# Mutational analysis of a minibinder against a Pseudomonas DUF1090 protein

The target was a DUF1090 domain-containing protein from Pseudomonas.

Target sequence: MNRSLLFLLLGTVLPAFAEQLPADVATFISDHQNCEHFSGEEPYDEERRAFLNEQLQGCDQLESRRAELQQRYASDPELLRLLEQHPPL

Starting binder sequence: NEELEILKEISKERIKILDLRSKILKKRVKRIAQRIIQRIRQRGGPNAQQLIQRVHQIAFKIKRAIHNFFERIIERIYKRVREVEEELQ

The predicted pose of the binder on its target:
């Protein structure tokens, strides 16, 4: 057995793993997580309430953005599974 | 002014109850949507994903309507507190 070949194969996998997400998918996931977070918060005063409602303004567009991404990446089942891991609110 | 502070305290409690009612109704909508989606996935078929997407869109619209209904009531409570504050100046 050639242990040097094994180390070379392991070394080539790590950089490919780091370049996994297109920017539009990563932005969608970040926005979805923000909407999930802020929709779970309860405001204690009027100023906080206005801030939370402002943060939630774009959340109604998440499902149309998801549909666009699903169409754009229809041939990439890993990205489609990743989108499913962030279910609609 | 002691009367104003009592009004503010009562208003805080009313808003807490309204926020709780809004949250309970939104959670019920989410739970119902999840059950419908589970049935669609178990049945399968060529339109399953399209139907799931539509259930999500409807559930979101209902939750947004619930949110807006309670926010209008809460805004009126804040408006009344401000009116009383201005009258006491």
């Amino acid at each position: 057995m050639n242990r040097s070949l094994l180390f070379l194969l392991l070394g080539t996998v790590l950089p490919a793993f780091a370049e996994q997400l297109p920017a539009d998918v990563a932005t969608f996931i970040s926005d979805h997580q923000n909407c999930e977070h802020f929709s779970g918060e309860e405001p204690y005063d009027e100023e906080r309430r206005a801030f939370l409602n402002e943060q939630l303004q774009g959340c109604d567009q998440l499902e149309s953005r998801r549909a666009e991404l699903q169409q754009r990446y229809a041939s990439d089942p890993e990205l489609l599974r990743l989108l499913e891991q962030h279910p609609p609110l | 002014n002691e009367e104003l502070e009592i009004l503010k305290e009562i208003s805080k409690e009313r808003i807490k109850i309204l926020d709780l009612r809004s949250k309970i109704l939104k959670k019920r909508v989410k739970r119902i949507a999840q059950r419908i989606i589970q049935r669609i996935r178990q049945r399968g078929g060529p339109n399953a994903q399209q139907l799931i997407q539509r259930v999500h869109q409807i559930a979101f619209k209902i939750k947004r309507a619930i949110h807006n209904f309670f926010e209008r009531i809460i805004e009126r409570i804040y408006k009344r507190v401000r009116e009383v504050e201005e009258e006491l100046q």

All structures and changes in binding described here were computed, not measured.

## Along the binder's second helix

The first variant, I74R with Y78H, gave a large predicted loss against the starting design. Binder Ile74 had rested against target Arg49, while binder Tyr78 lay on target Glu46 and hydrogen-bonded to its backbone. The variant could not be placed reliably, so repulsion between the new arginine and Arg49 was only a possible cause.

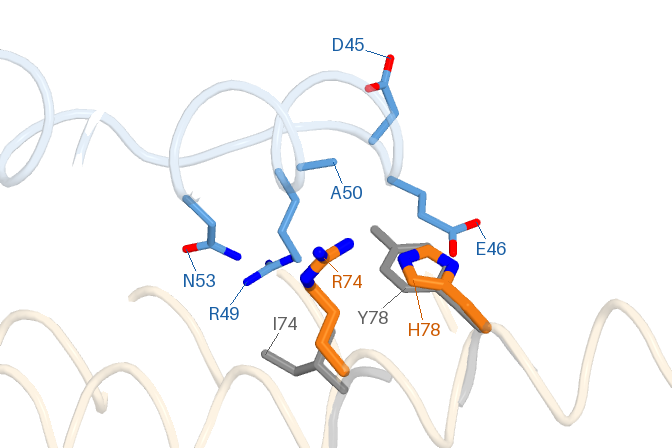
Y78H and I74R laid onto the earlier pose, with old side chains in gray, new ones in orange, and target Glu46, Arg49 and Asn53 in blue. These views use one predicted model apiece and draw its polar contacts as dashes; some don't hold up in repeat predictions, and the text doesn't count them.

Q53E with F60R left predicted affinity essentially unchanged. Binder Arg60 kept the phenylalanine's contact with target Asp60 and added Gln61, while binder position 53, previously in marginal contact, brought a negative charge near target Glu68. The pose shifted: binder Lys30 reached target Pro88 and Leu89, and binder His56 left Pro88. These effects may have cancelled, and the starting design remained the incumbent.

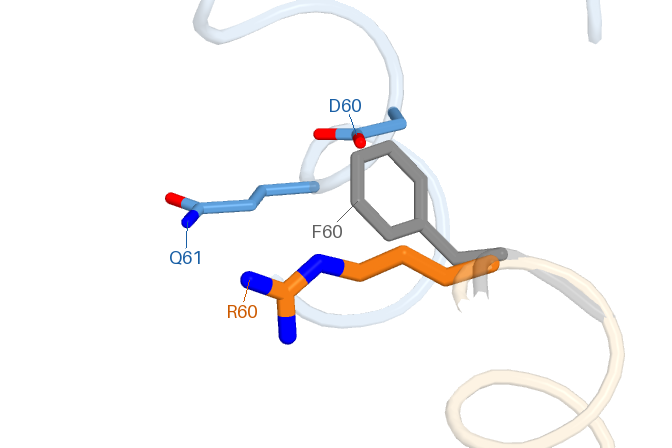
F60R beside target Asp60 and Gln61, with the old binder laid onto the new pose.

S22A with R64F produced a predicted gain and became the incumbent. Binder position 22 made no lasting target contact in either form. Binder Phe64 lay against target Asp60, as the arginine had, and binder Gln57 gained contact with target Glu63. The ring may have seated the helix better, although neither mutation was tested alone.

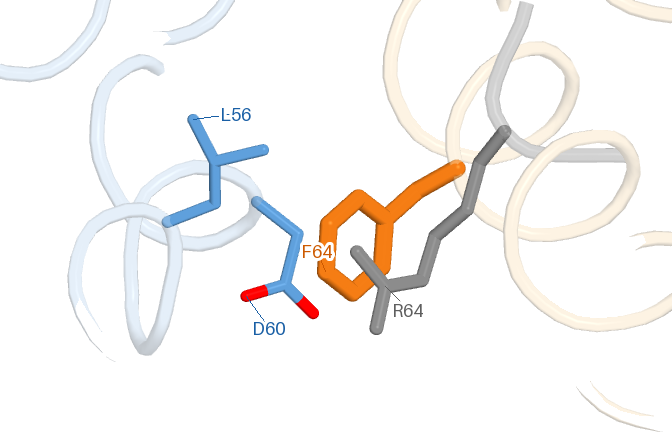
R64F beside target Leu56 and Asp60.

On this new background, Q53T with H56K lowered predicted affinity. Binder Gln53 had hydrogen-bonded to target Gln70, whereas the shorter threonine only grazed Ala67 and Gln70. Binder Lys56 preserved the contact with target Pro88, making the lost hydrogen bond the more apparent explanation.

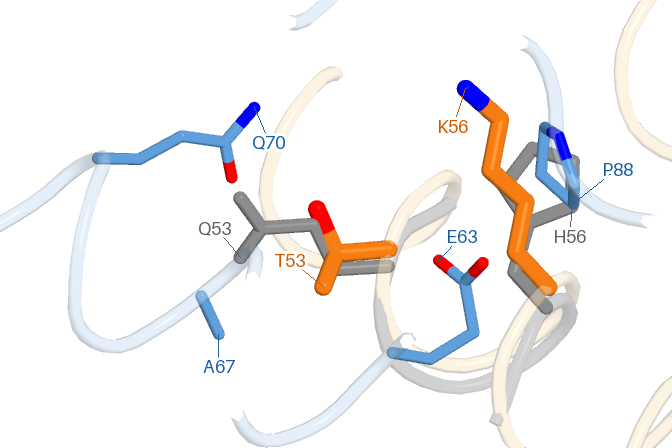
H56K and Q53T with target Glu63, Ala67, Gln70 and Pro88.

## Around target Arg49 and the C-terminal loop

A large predicted loss followed E71K with Y78K, and no dependable pose emerged. In the incumbent, binder Glu71 lay along target Arg49, formed a salt bridge with it and hydrogen-bonded to target Asn53. Reversing that charge probably turned attraction into repulsion, although the binder's Tyr78 ring was also removed from target Glu46.

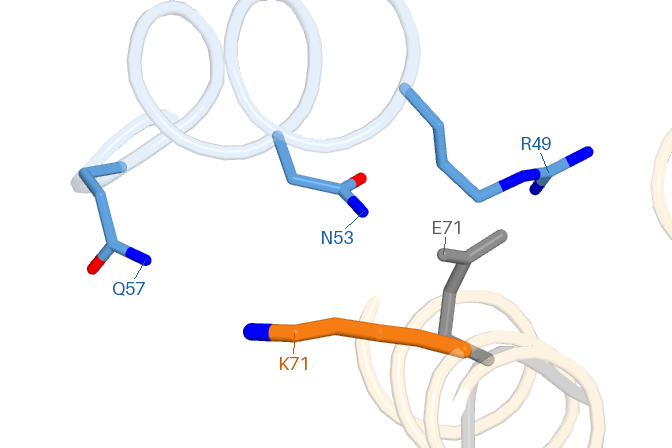
E71K laid onto the earlier pose, with the target's Arg49, Asn53 and Gln57.

Predicted affinity also fell sharply with Q57N and E71H. Histidine lacked the negative charge that binder Glu71 had offered target Arg49, and asparagine shortened the binder side chain that had met target Glu63. The variant's position was uncertain, so its new contacts could not be assessed.

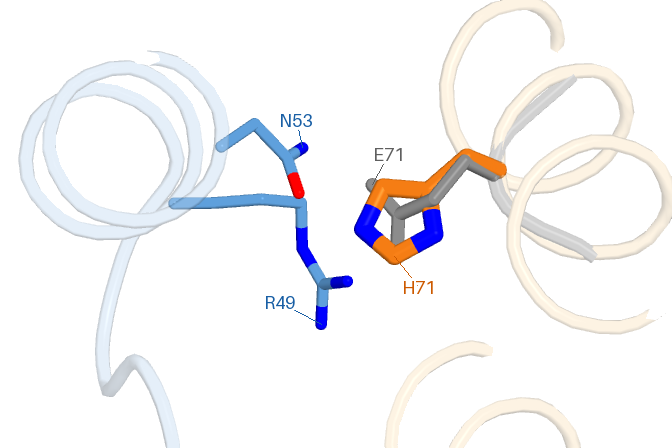
E71H laid onto the earlier pose, with target Arg49 and Asn53.

H56R with F60R brought a predicted loss. Binder Arg56 still touched target Pro88. Binder Arg60 retained the phenylalanine's contacts with target Asp60 and Leu89, lost Cys59 and added a hydrogen bond to the Leu89 backbone. This exchange did not clearly explain the decline.

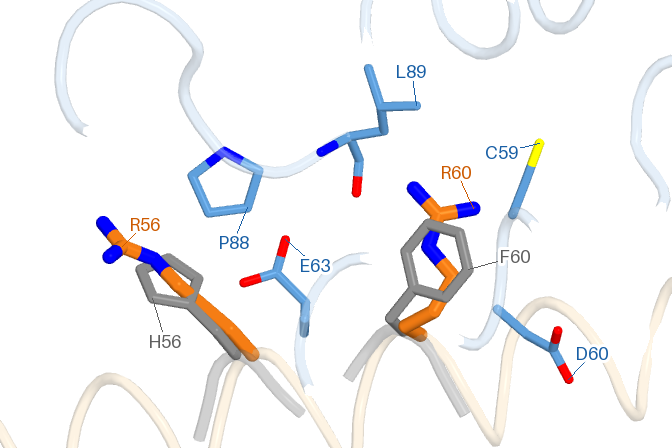
F60R and H56R with target Cys59, Asp60, Pro88 and Leu89.

Combining K23S with E71V caused a steep fall in predicted affinity and left the binding mode unresolved. Binder Lys23 had formed a salt bridge with target Glu42, and binder Glu71 had engaged target Arg49 and Asn53. Short, uncharged replacements presumably could not sustain these interactions.

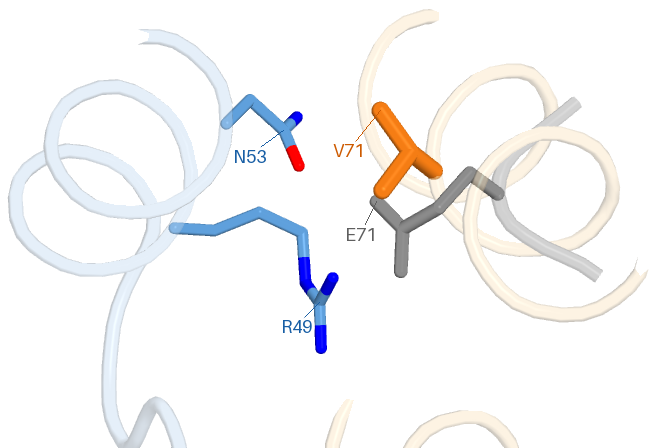
E71V beside target Arg49 and Asn53.

## The target helix around Glu63

Q53Y with F64L reduced predicted affinity. Binder Tyr53 gave up the glutamine's hydrogen bond to target Gln70 and merely brushed Glu63, while binder Leu64 stayed against target Asp60. The missing polar contact was a plausible cause, but a poorer fit of leucine could not be excluded.

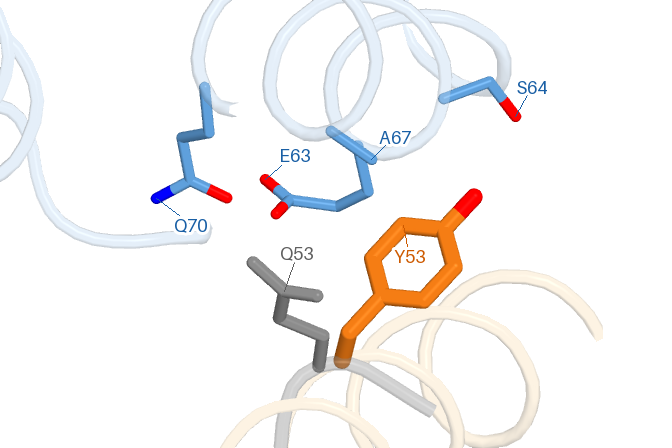
Q53Y with target Glu63, Ser64, Ala67 and Gln70.

K16R with Q57R made no appreciable difference to predicted affinity and was not carried forward. Binder position 16 had no persistent target contact before or after, and binder Arg57 lay against target Glu63 much as glutamine had. The added positive charge yielded no modelled salt bridge.

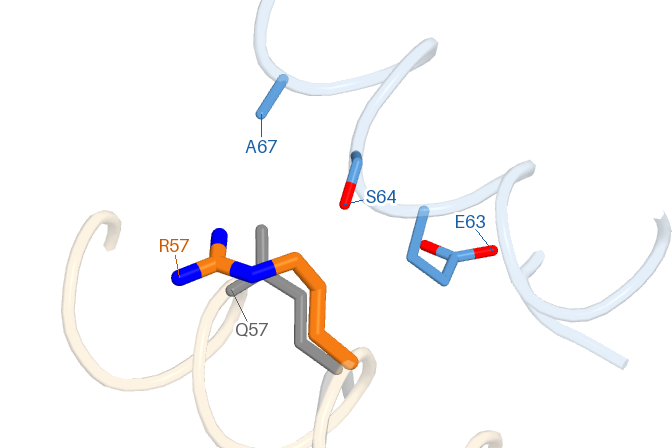
Q57R with target Glu63, Ser64 and Ala67.

With Q57V and R82A, predicted affinity fell. Binder Val57 maintained contact with target Glu63, but alanine at binder position 82 abolished the salt bridge to target Glu46. That lost charge pair seemed the likelier cause.

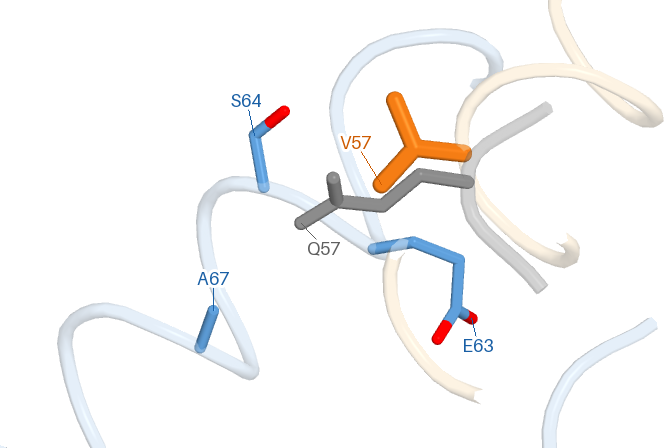
Q57V with target Glu63, Ser64 and Ala67.

## The target surface from Glu42 to Asp60

H56Q with Y78I led to a large predicted loss, with no trustworthy arrangement of the complex. Binder His56 had contacted target Pro88, and binder Tyr78 had covered target Glu46. Branched isoleucine may have been a poor substitute for the flat ring, though both mutations could have contributed.

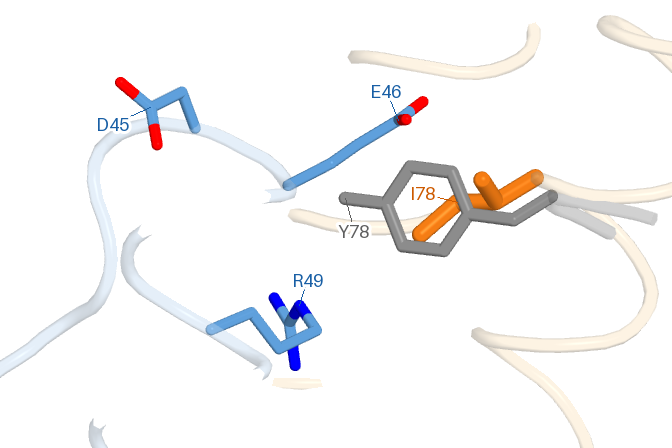
Y78I with target Asp45, Glu46 and Arg49.

Predicted affinity dropped steeply for F64H with E71S. Serine removed the binder carboxylate that had engaged target Arg49 and Asn53, and histidine made the ring facing target Asp60 more polar. As with the earlier replacements of binder Glu71, the pose was uncertain, consistent with a need for an acid there.

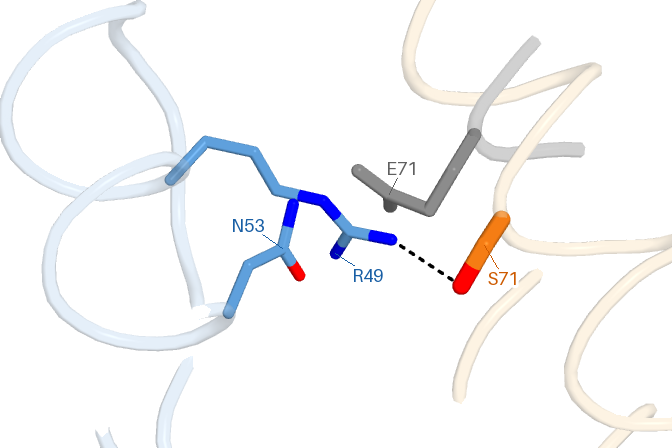
E71S beside target Arg49 and Asn53.

K23T with Y78H likewise gave a large predicted loss. The mutations removed the lysine paired with target Glu42 and shrank the ring that had rested on target Glu46. Either could have loosened this end of the interface, but no reliable model showed how.

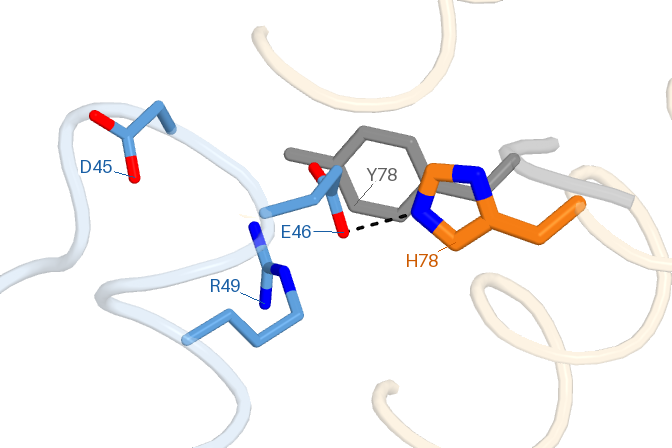
Y78H with target Asp45, Glu46 and Arg49.

For K23L with F64D, the predicted loss was again large, and the binder could not be positioned with confidence. Leucine could not replace the salt bridge from binder Lys23 to target Glu42. Aspartate at binder position 64 may also have been repelled by target Asp60, which phenylalanine had touched.

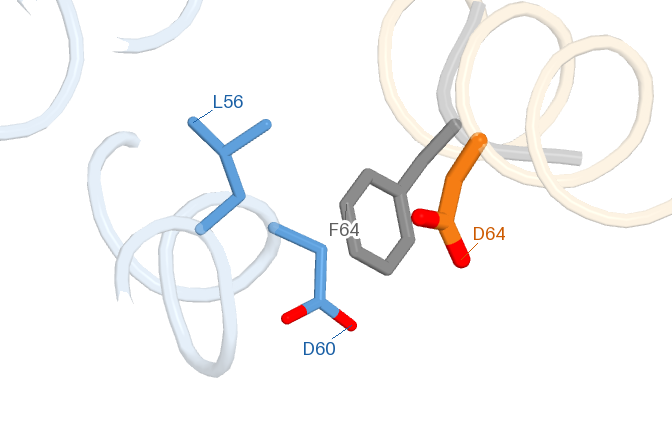
F64D beside target Leu56 and Asp60.

I15V with D19N sharply lowered predicted affinity and left the pose in doubt. Binder Ile15 had only skimmed target Arg49, whereas binder Asp19 had formed a salt bridge with it. Because asparagine is similar in size but neutral, the result suggested that the charge mattered.

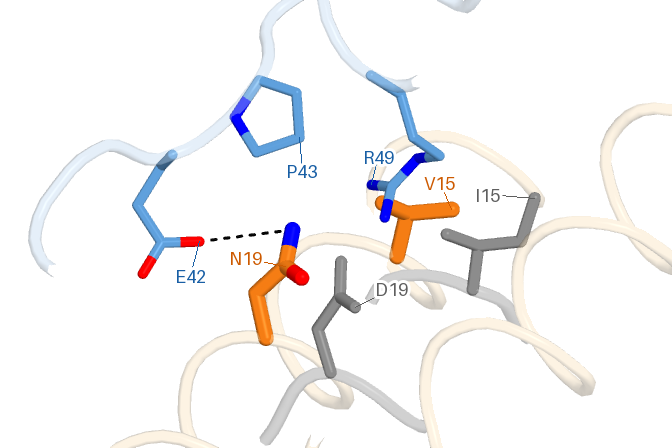
D19N and I15V with target Glu42, Pro43 and Arg49.

## The surface around target Asp60 and Glu63

E9R with F60A gave a large predicted gain and became the incumbent. Binder position 9 had no stable target contact in either form. Binder Phe60 had pressed against target Cys59, Asp60 and Leu89, whereas alanine scarcely reached Asp60 and Glu63. Meanwhile, binder Gln53 gained hydrogen bonds to the side chain and backbone of target Glu63, and binder Gln57 gained contact with target Ser64. Removing bulk may have let the helix settle more favorably, though an indirect effect of E9R remained possible.

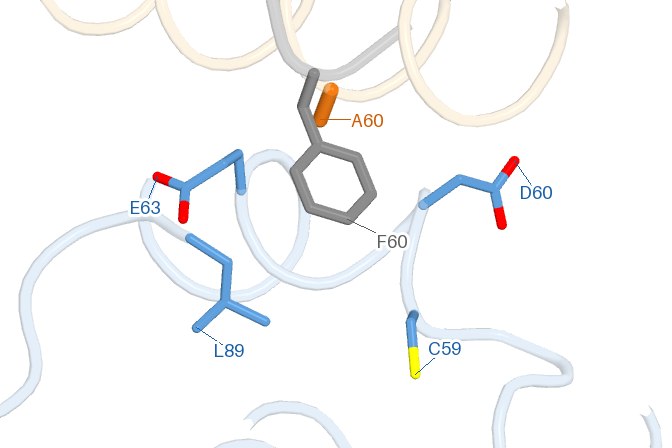
F60A with target Cys59, Asp60, Glu63 and Leu89.

Against that incumbent, Q53F with F64Y produced a large predicted loss. Binder Phe53 leaned on target Gln70, forfeiting the glutamine's hydrogen bonds to Glu63 and its contact with Ala67. Binder Tyr64 remained against target Asp60. Phenylalanine's lack of a polar group offered the readiest explanation, although the mutations were not separated.

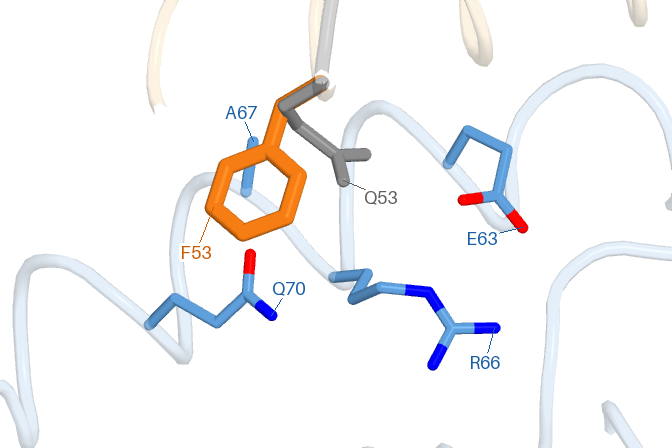
Q53F with target Glu63, Arg66, Ala67 and Gln70.

## The interface as a whole

The best design carried E9R, S22A, F60A and R64F. It had a confidently modelled interface and showed a large predicted gain over the start.

Final binder sequence: NEELEILKRISKERIKILDLRAKILKKRVKRIAQRIIQRIRQRGGPNAQQLIQRVHQIAAKIKFAIHNFFERIIERIYKRVREVEEELQ

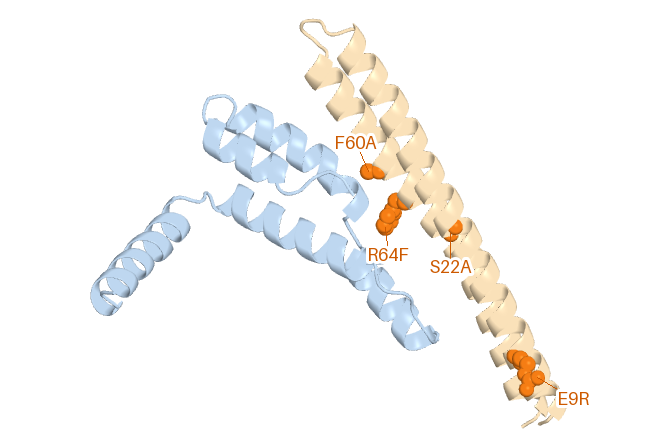
The final complex, with the target in pale blue, the binder in pale orange and side chains that differ from the start as orange spheres.

The predictions favored complementary charges around target Arg49: acidic binder Asp19 and Glu71 against the arginine, with basic binder Lys23 and Arg82 facing target Glu42 and Glu46, respectively. The binder's nonpolar Ile74 lay on target Arg49 and its aromatic Tyr78 on target Glu46. Hydrogen bonds linked binder His67 and Glu71 to target Asn53, and binder Lys63 to the backbone of target Leu89.

Near target Asp60 and Glu63, the predictions favored a binder with hydrogen-bonding glutamine at 53, histidine at 56, a small residue at 60 and phenylalanine at 64, while position 57 tolerated glutamine or arginine. Because mutations came in pairs, these individual preferences remained inferences. The changes they argued against were neutralizing or reversing the binder's salt-bridging charges, replacing Tyr78, placing an acid at 64, and exchanging Gln53 for a shorter or aromatic side chain.